# A minibinder on the strand edge of a Halonotius universal stress protein

The binder covers a largely hydrophobic surface of a universal stress protein from Halonotius: an exposed β-strand near the C-terminus and the helices and loops around it. All structures and binding effects here are computed estimates, and none has been tested experimentally.

Target sequence: MTGRSGLLTRPIVPVSDADDAVETYDALRPEIDPECCQPLVVSVVATTDGDDTTQRAATDRATDAVDRFASLAAGDGIDVDTDVLTGDDIAASIIEAASDNDASAIAFHSRGGSDWLDIVAGGVRTALIVKSNIPIVVLPADDQ

Starting binder, 65 residues: MPPVAEEVIRRYPGRVRLGPAIPYPYPNPNEVLVPLIVRLDERRPMYVFNYMRPSQVAELRRRLN

Predicted complex (target, then binder):
Amino acid sequence: MTGRSGLLTRPIVPVSDADDAVETYDALRPEIDPECCQPLVVSVVATTDGDDTTQRAATDRATDAVDRFASLAAGDGIDVDTDVLTGDDIAASIIEAASDNDASAIAFHSRGGSDWLDIVAGGVRTALIVKSNIPIVVLPADDQ
Amino acid sequence: MPPVAEEVIRRYPGRVRLGPAIPYPYPNPNEVLVPLIVRLDERRPMYVFNYMRPSQVAELRRRLN
Repeated sequence: MTGRSGLLTRPIVPVSDADDAVETYDALRPEIDPECCQPLVVSVVATTDGDDTTQRAATDRATDAVDRFASLAAGDGIDVDTDVLTGDDIAASIIEAASDNDASAIAFHSRGGSDWLDIVAGGVRTALIVKSNIPIVVLPADDQ
Repeated sequence: MPPVAEEVIRRYPGRVRLGPAIPYPYPNPNEVLVPLIVRLDERRPMYVFNYMRPSQVAELRRRLN
């Protein structure tokens, strides 16, 4: 329905591992409409480091993450797409995926800070917030 | 008013406030990054970050104050 807007109708949802996927889904679920929303959950594997064993472990972790999110969503009747991205720059890879998929937002959950200043301090989350040309949604963490 | 801000305010009536400008270099000299802070329940804010023009920020601060 047009009154519900497009902000969370096609979110790109980056997750780093299965635990992050669970926490992110729990935070996202109340804010989306199952009938109007189709998330694309992604996880990024760096291309520059490690031997074959390390690379394989990172790919397995990323696959487990997106699959865990999709399994939770399926249990609630929400259809999601999954993708494991490979890139040297994690934030840039996520932003590119958002552009390629005409995403409405990039949505991720807070890992702990009690204030938005803590959320923007360092790392991939900061890069997404600063570099993205579409809205960034930081979902609340339950375990404050 | 920026379209994302109007949507957020409509979706969460009475629960939105505007935070201070983010202390990072802005890649667009005509825009600033200021969070919309959404109270979903008593203790769990959601944040929406989007670049907006300084005039839009001033308009939002007046409307949300």

The binder's third strand pairs with the target's through backbone hydrogen bonds, from binder Y47 to target V138 and binder F49 to target I136. Its first helix reaches target L7, E31 and P135. Each step is compared with the reference, the best design so far, and its substitutions are dropped unless it becomes the new reference.

## The paired strand and a nearby loop

Q: Imagine the starting binder with Y47V and Y51F, both in strand 3. How does its affinity compare?

A: Predicted affinity is lower. V47 keeps the backbone bond and touches target W116, but no longer reaches I119 or V138 with its side chain. F51 lies against target I129 and V130, yet lacks the hydroxyl that bonds to the V130 backbone. Binder F49 also loses its strand bond. Either substitution could be responsible.

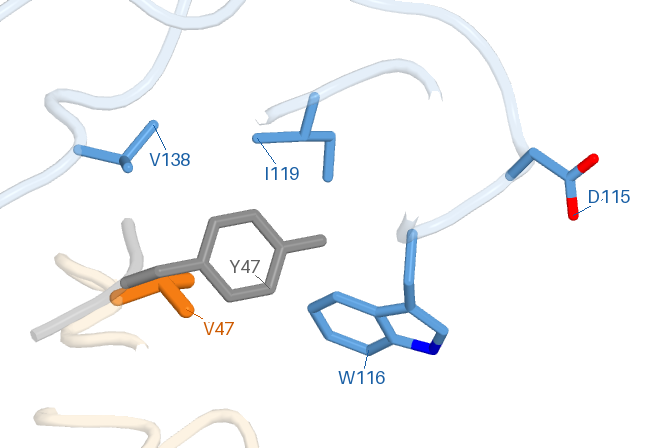
Y47V beside target W116, I119 and V138, with the old side chain gray, the new one orange and target residues blue. In every panel, a dashed line is a polar contact in that particular model; the discussion ignores those that don't recur across predictions.

Q: Could M46R, in strand 3, give the binder a tighter hold?

A: No, the predicted hold is far looser. Methionine rests on target V137 and L139, whereas the arginine variant cannot be placed reliably on the target. Burying a charge against these hydrophobic side chains is probably costly.

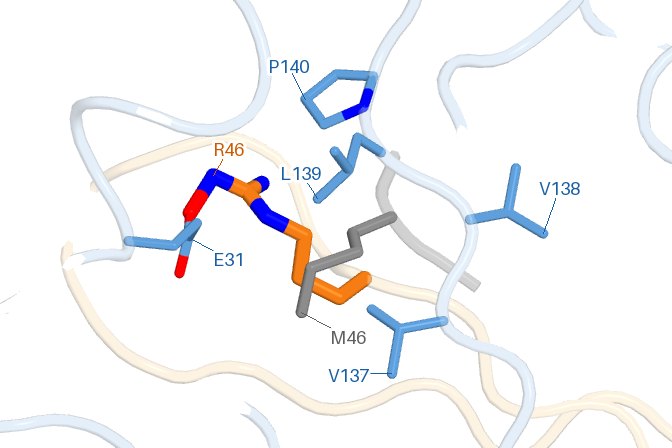
M46R near target E31, V137, L139 and P140.

Q: What happens to binding with I22E in a loop and N50Q in strand 3?

A: Predicted binding stays put. E22 leans on target W116 as isoleucine does, while Q50 gives up asparagine's contact with target P135. Both positions seem to tolerate some change.

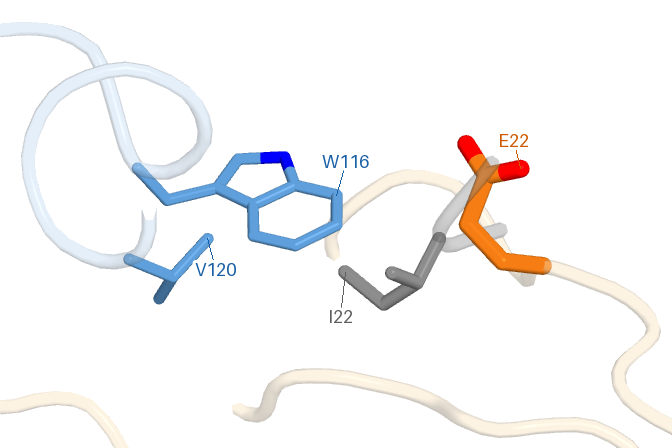
I22E with target W116 and V120.

Q: Will F49Y, in strand 3, let the binder engage more strongly?

A: Yes, more strongly by prediction, and this becomes the reference. Tyrosine keeps the strand bond and the contacts with target I129, I136 and V138, though not V120. Binder V48 now meets target L7. The hydroxyl shows no hydrogen bond of its own, so a subtle change in seating may be the cause.

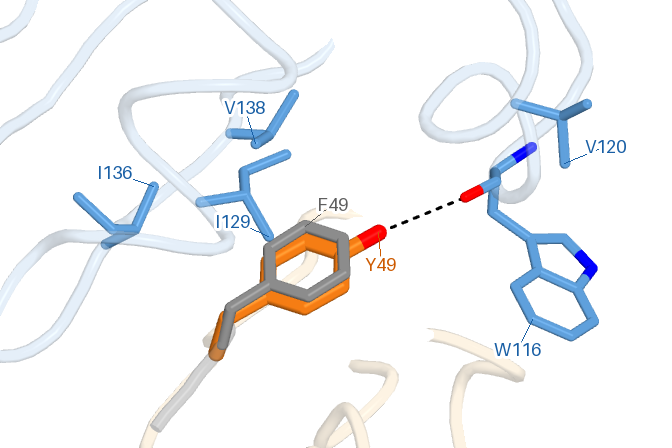
F49Y among target V120, I129, I136 and V138.

Q: Is I22V with N50I a gain, a loss or neutral?

A: Neutral, as modelled. The shorter V22 leaves target W116 and I119 and only grazes V130, while I50 sits more firmly on target P135. Binder V48 picks up target V137, but binder Y49 and Y51 lose packing against I136 and V130 respectively. These shifts may cancel.

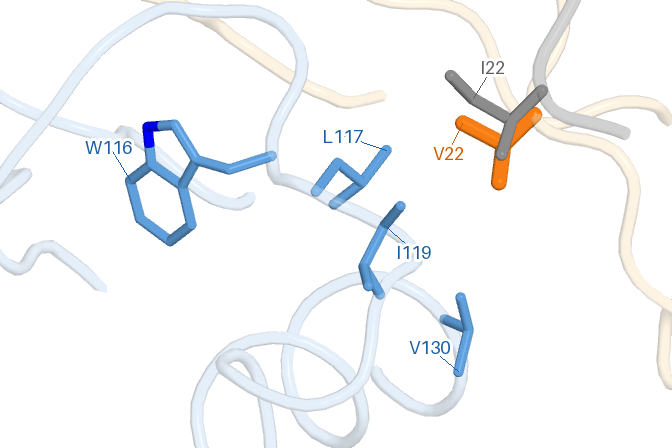
I22V near target W116, I119 and V130.

## The two ends of the strand pairing

Q: With V8Y in helix 1 and L40N in strand 2, does the binder become less sticky?

A: Yes, it is expected to be less sticky. Y8 makes fuller contact with target L7, but N40 abandons leucine's place against target E31 and P140. Binder M46 and V48 also change partners. Losing leucine's hydrophobic cover is a plausible cause, though the two substitutions are not separated.

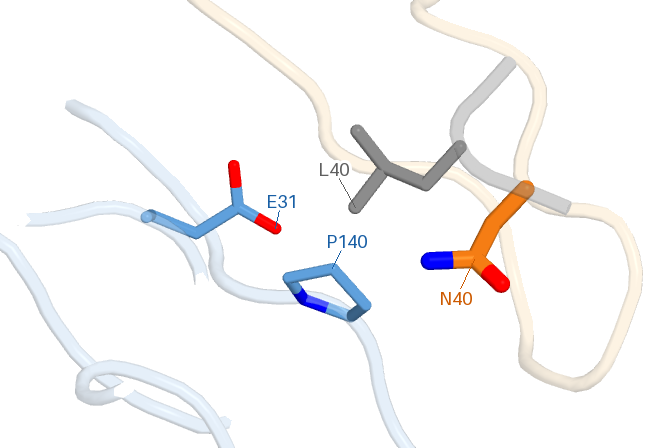
L40N with target E31 and P140.

Q: Imagine the reference with only Y51F. How does its affinity compare?

A: Predicted affinity is lower. The ring still touches target V130, but the hydrogen bond to that residue's backbone disappears, and binder Y49 loses its packing against target I136. Only the hydroxyl is removed, so it probably anchors this end of the strand, which may also account for part of the first step's loss.

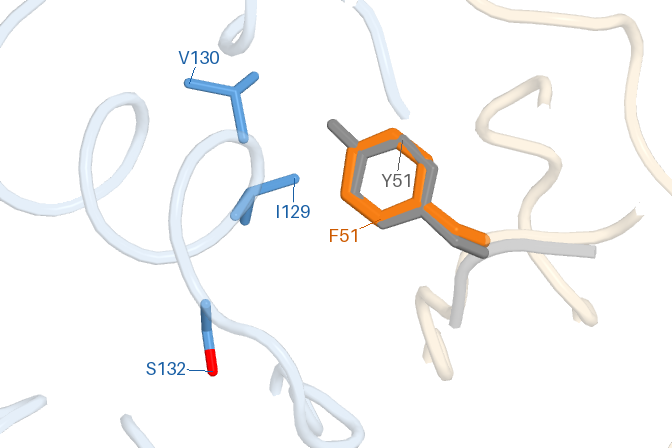
Y51F beside target I129, V130 and S132.

## Around target I129 and P140

Q: Could L33F in strand 2, R43L in a loop and V48L in strand 3 tighten the hold?

A: No, the predicted hold is far looser. In the reference these positions touch target I129, P140 and L7, respectively. The variant has no dependable modelled placement, so its contacts cannot tell us which substitution does the harm.

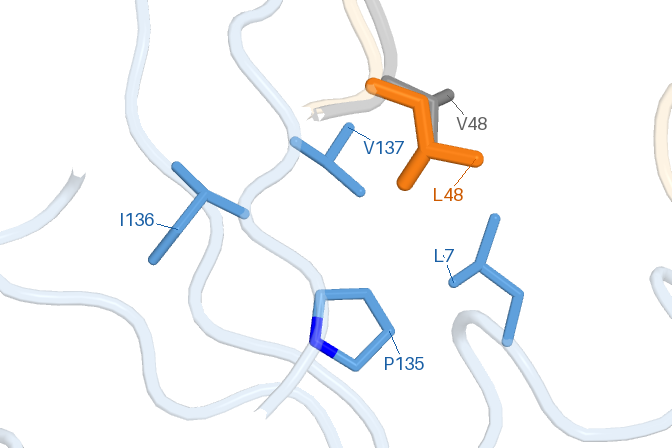
V48L near target L7, P135, I136 and V137.

Q: What happens to binding with L33F and Y49H?

A: Predicted binding decreases sharply. F33 still meets target I129. H49 retains I129 and the strand bond but loses side-chain contact with target I136 and V138. A smaller, more polar ring may suit this hydrophobic patch poorly, but L33F could equally explain the drop.

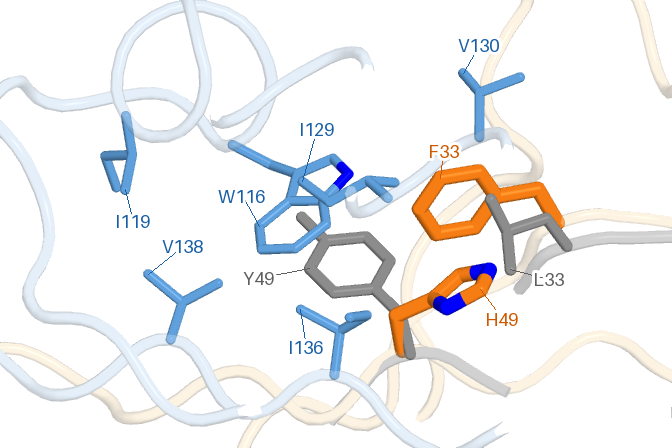
Y49H and L33F around target I129, V130, I136 and V138.

Q: Will L33H with R43Q let the binder engage more strongly?

A: No, far less strongly in the prediction. H33 stays against target I129, Q43 lets go of target P140, and binder R44 picks up target D142. A polar ring may be a poor replacement for leucine beside an isoleucine, although R43Q may contribute too.

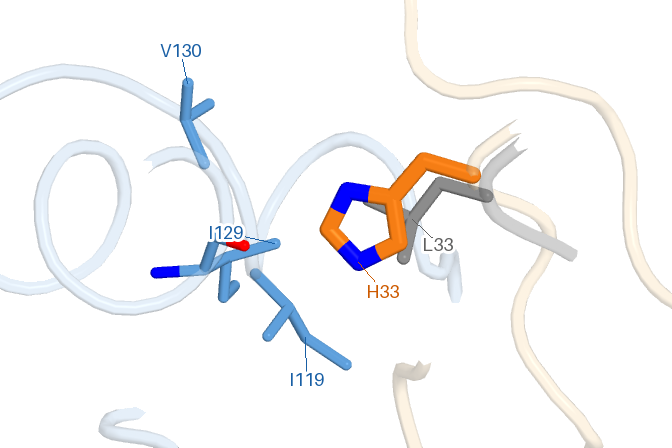
L33H facing target I119, I129 and V130.

## Helix 1 and the outer contacts

Q: Are R11T in helix 1, Y24I in a loop and R44I in strand 3 together a gain, a loss or neutral?

A: A predicted loss. T11 touches target S5 in place of arginine's hydrogen bond to the target E31 backbone. I24 keeps target V130 but loses I119. I44 trades a bond to the target G113 backbone for contacts with G112, A141 and D143, including a backbone bond to A141. The variant falls short despite these new contacts, perhaps because both arginine bonds are gone.

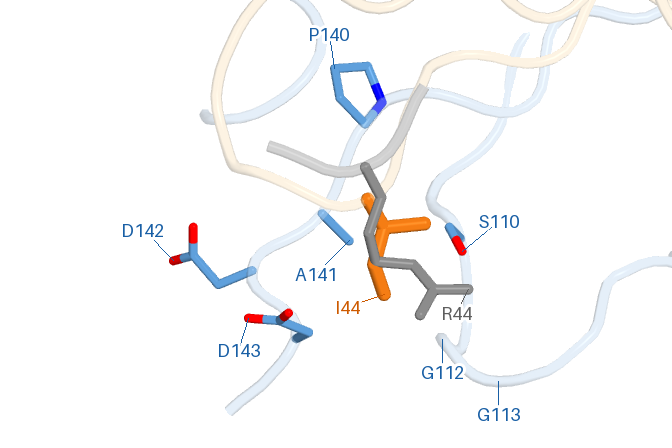
R44I near target G112, G113, A141 and D143.

Q: With E7D in helix 1, Y24T in the loop and P45L in strand 3, does the binder become less sticky?

A: No, it is predicted to be stickier, and all three enter the reference. D7 keeps target G6 and the bond to the target L7 backbone, while losing its packing against L7. T24 keeps target V130 but not I119. L45, like proline, only brushes target V138 and P140. The contacts do not explain the gain, and no one substitution can be credited.

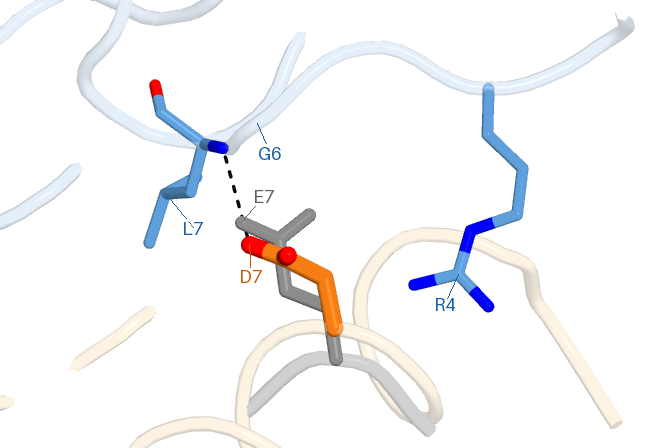
E7D beside target R4, G6 and L7.

## The binder's sheet and second helix

Q: Imagine the reference with L18I in strand 1 and Y49F. How does its affinity compare?

A: Predicted affinity is comparable. Neither residue at position 18 has a lasting contact with the target. F49 keeps the strand bond and target I129 and V138, losing its packing against I136, while binder Y47 gains target I119. Tyrosine's earlier advantage may therefore depend on its surroundings, or be offset here by L18I.

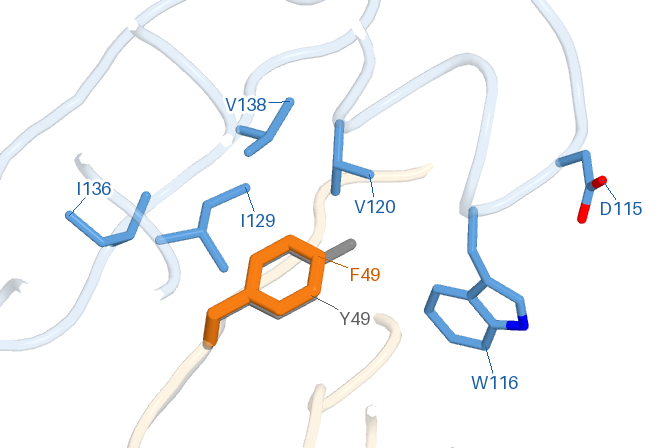
Y49F among target W116, I129, I136 and V138.

Q: Could L33F alone tighten the hold?

A: No, the predicted hold is far looser. Leucine now touches both target I129 and V130, whereas phenylalanine keeps only I129, and binder Y51 loses its packing against V130. The rigid ring probably fits badly and disturbs its neighbours. This substitution could be enough to explain the two earlier losses that include it.

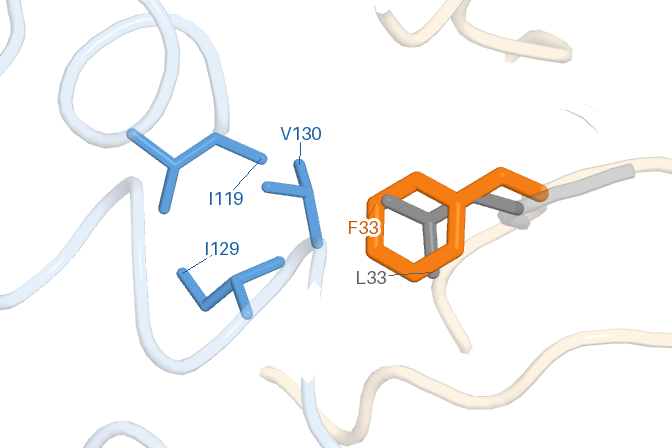
L33F facing target I119, I129 and V130.

Q: What happens to binding with M52F in strand 3 and V57A in helix 2?

A: Predicted binding increases, and the pair joins the reference. Neither position holds a contact with the target before or after, so contacts offer no explanation. An effect on the binder's own fold is possible.

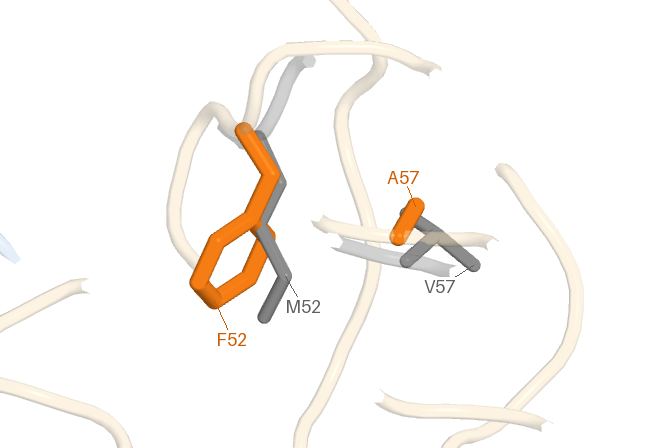
M52F and V57A, with no target residue close enough to be drawn.

Q: Will L33V, R43G and R44I let the binder engage more strongly?

A: No, far less strongly, as computed. V33 hardly reaches target I129 and loses V130. G43 gives up a faint contact with target Q144, and I44 stays on target P140. Valine may be too short, just as the rings may be the wrong shape, though the other two substitutions could share the blame.

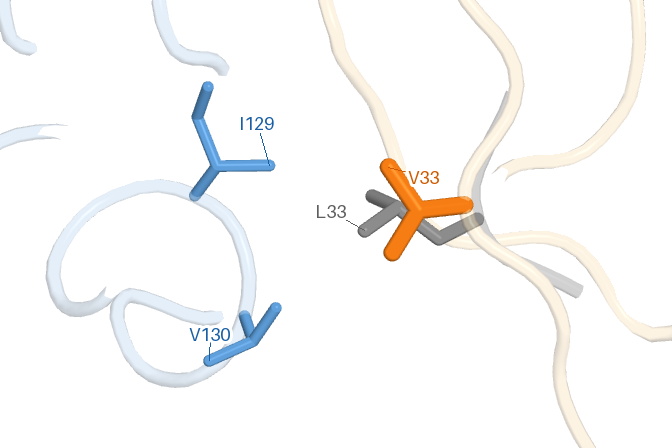
L33V with target I129 and V130.

Q: Is L33F with L40K a gain, a loss or neutral?

A: A large predicted loss. K40 keeps target E31 and P140 and adds a salt bridge to E31. F33 and binder Y51 again lose their packing against target V130. L33F alone causes a large drop, so lysine's own effect is unclear, beyond failing to rescue it.

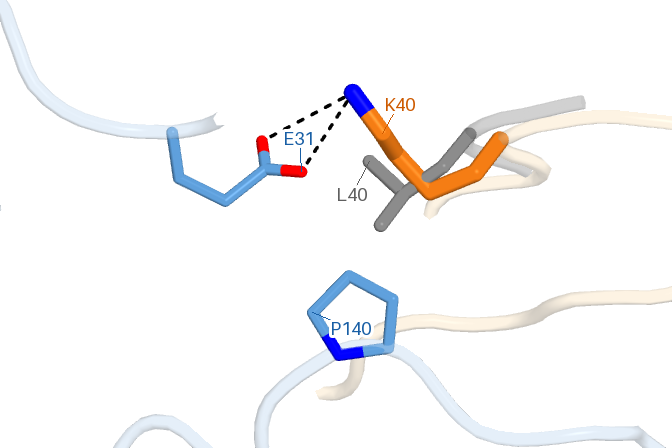
L40K with target E31 and P140.

## The whole interface

The best design carries E7D, Y24T, P45L, F49Y, M52F and V57A. It is predicted to bind far better than the start, with a confidently modelled interface.

Final binder: MPPVAEDVIRRYPGRVRLGPAIPTPYPNPNEVLVPLIVRLDERRLMYVYNYFRPSQAAELRRRLN

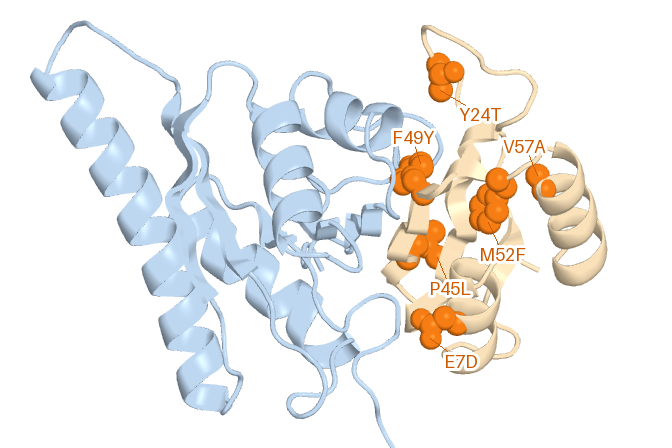
The final complex, with the target pale blue, the binder pale orange and side chains that differ from the start as orange spheres.

Q: What does this target want from a binder?

A: The predictions favor a strand that pairs with target I136 and V138 and covers the hydrophobic surface on either side. On the binder, that means methionine at 46 against target V137 and L139, and tyrosine or phenylalanine at 49 against I129 and V138. Tyrosine at 51 supplies a hydroxyl for the target V130 backbone. Leucine at 33 fits against target I129 and V130, and every variant replacing it fares far worse.

With less certainty, since they change only in combinations, the predictions favor keeping binder Y47 on target W116, L40 on P140 and R11 bonded to the E31 backbone. Either aspartate or glutamate at binder position 7 can bond to the target L7 backbone, and positions 22 and 50 appear forgiving.

The clearest things to avoid, by prediction, are arginine at 46, phenylalanine at 33 and removing the hydroxyl at 51.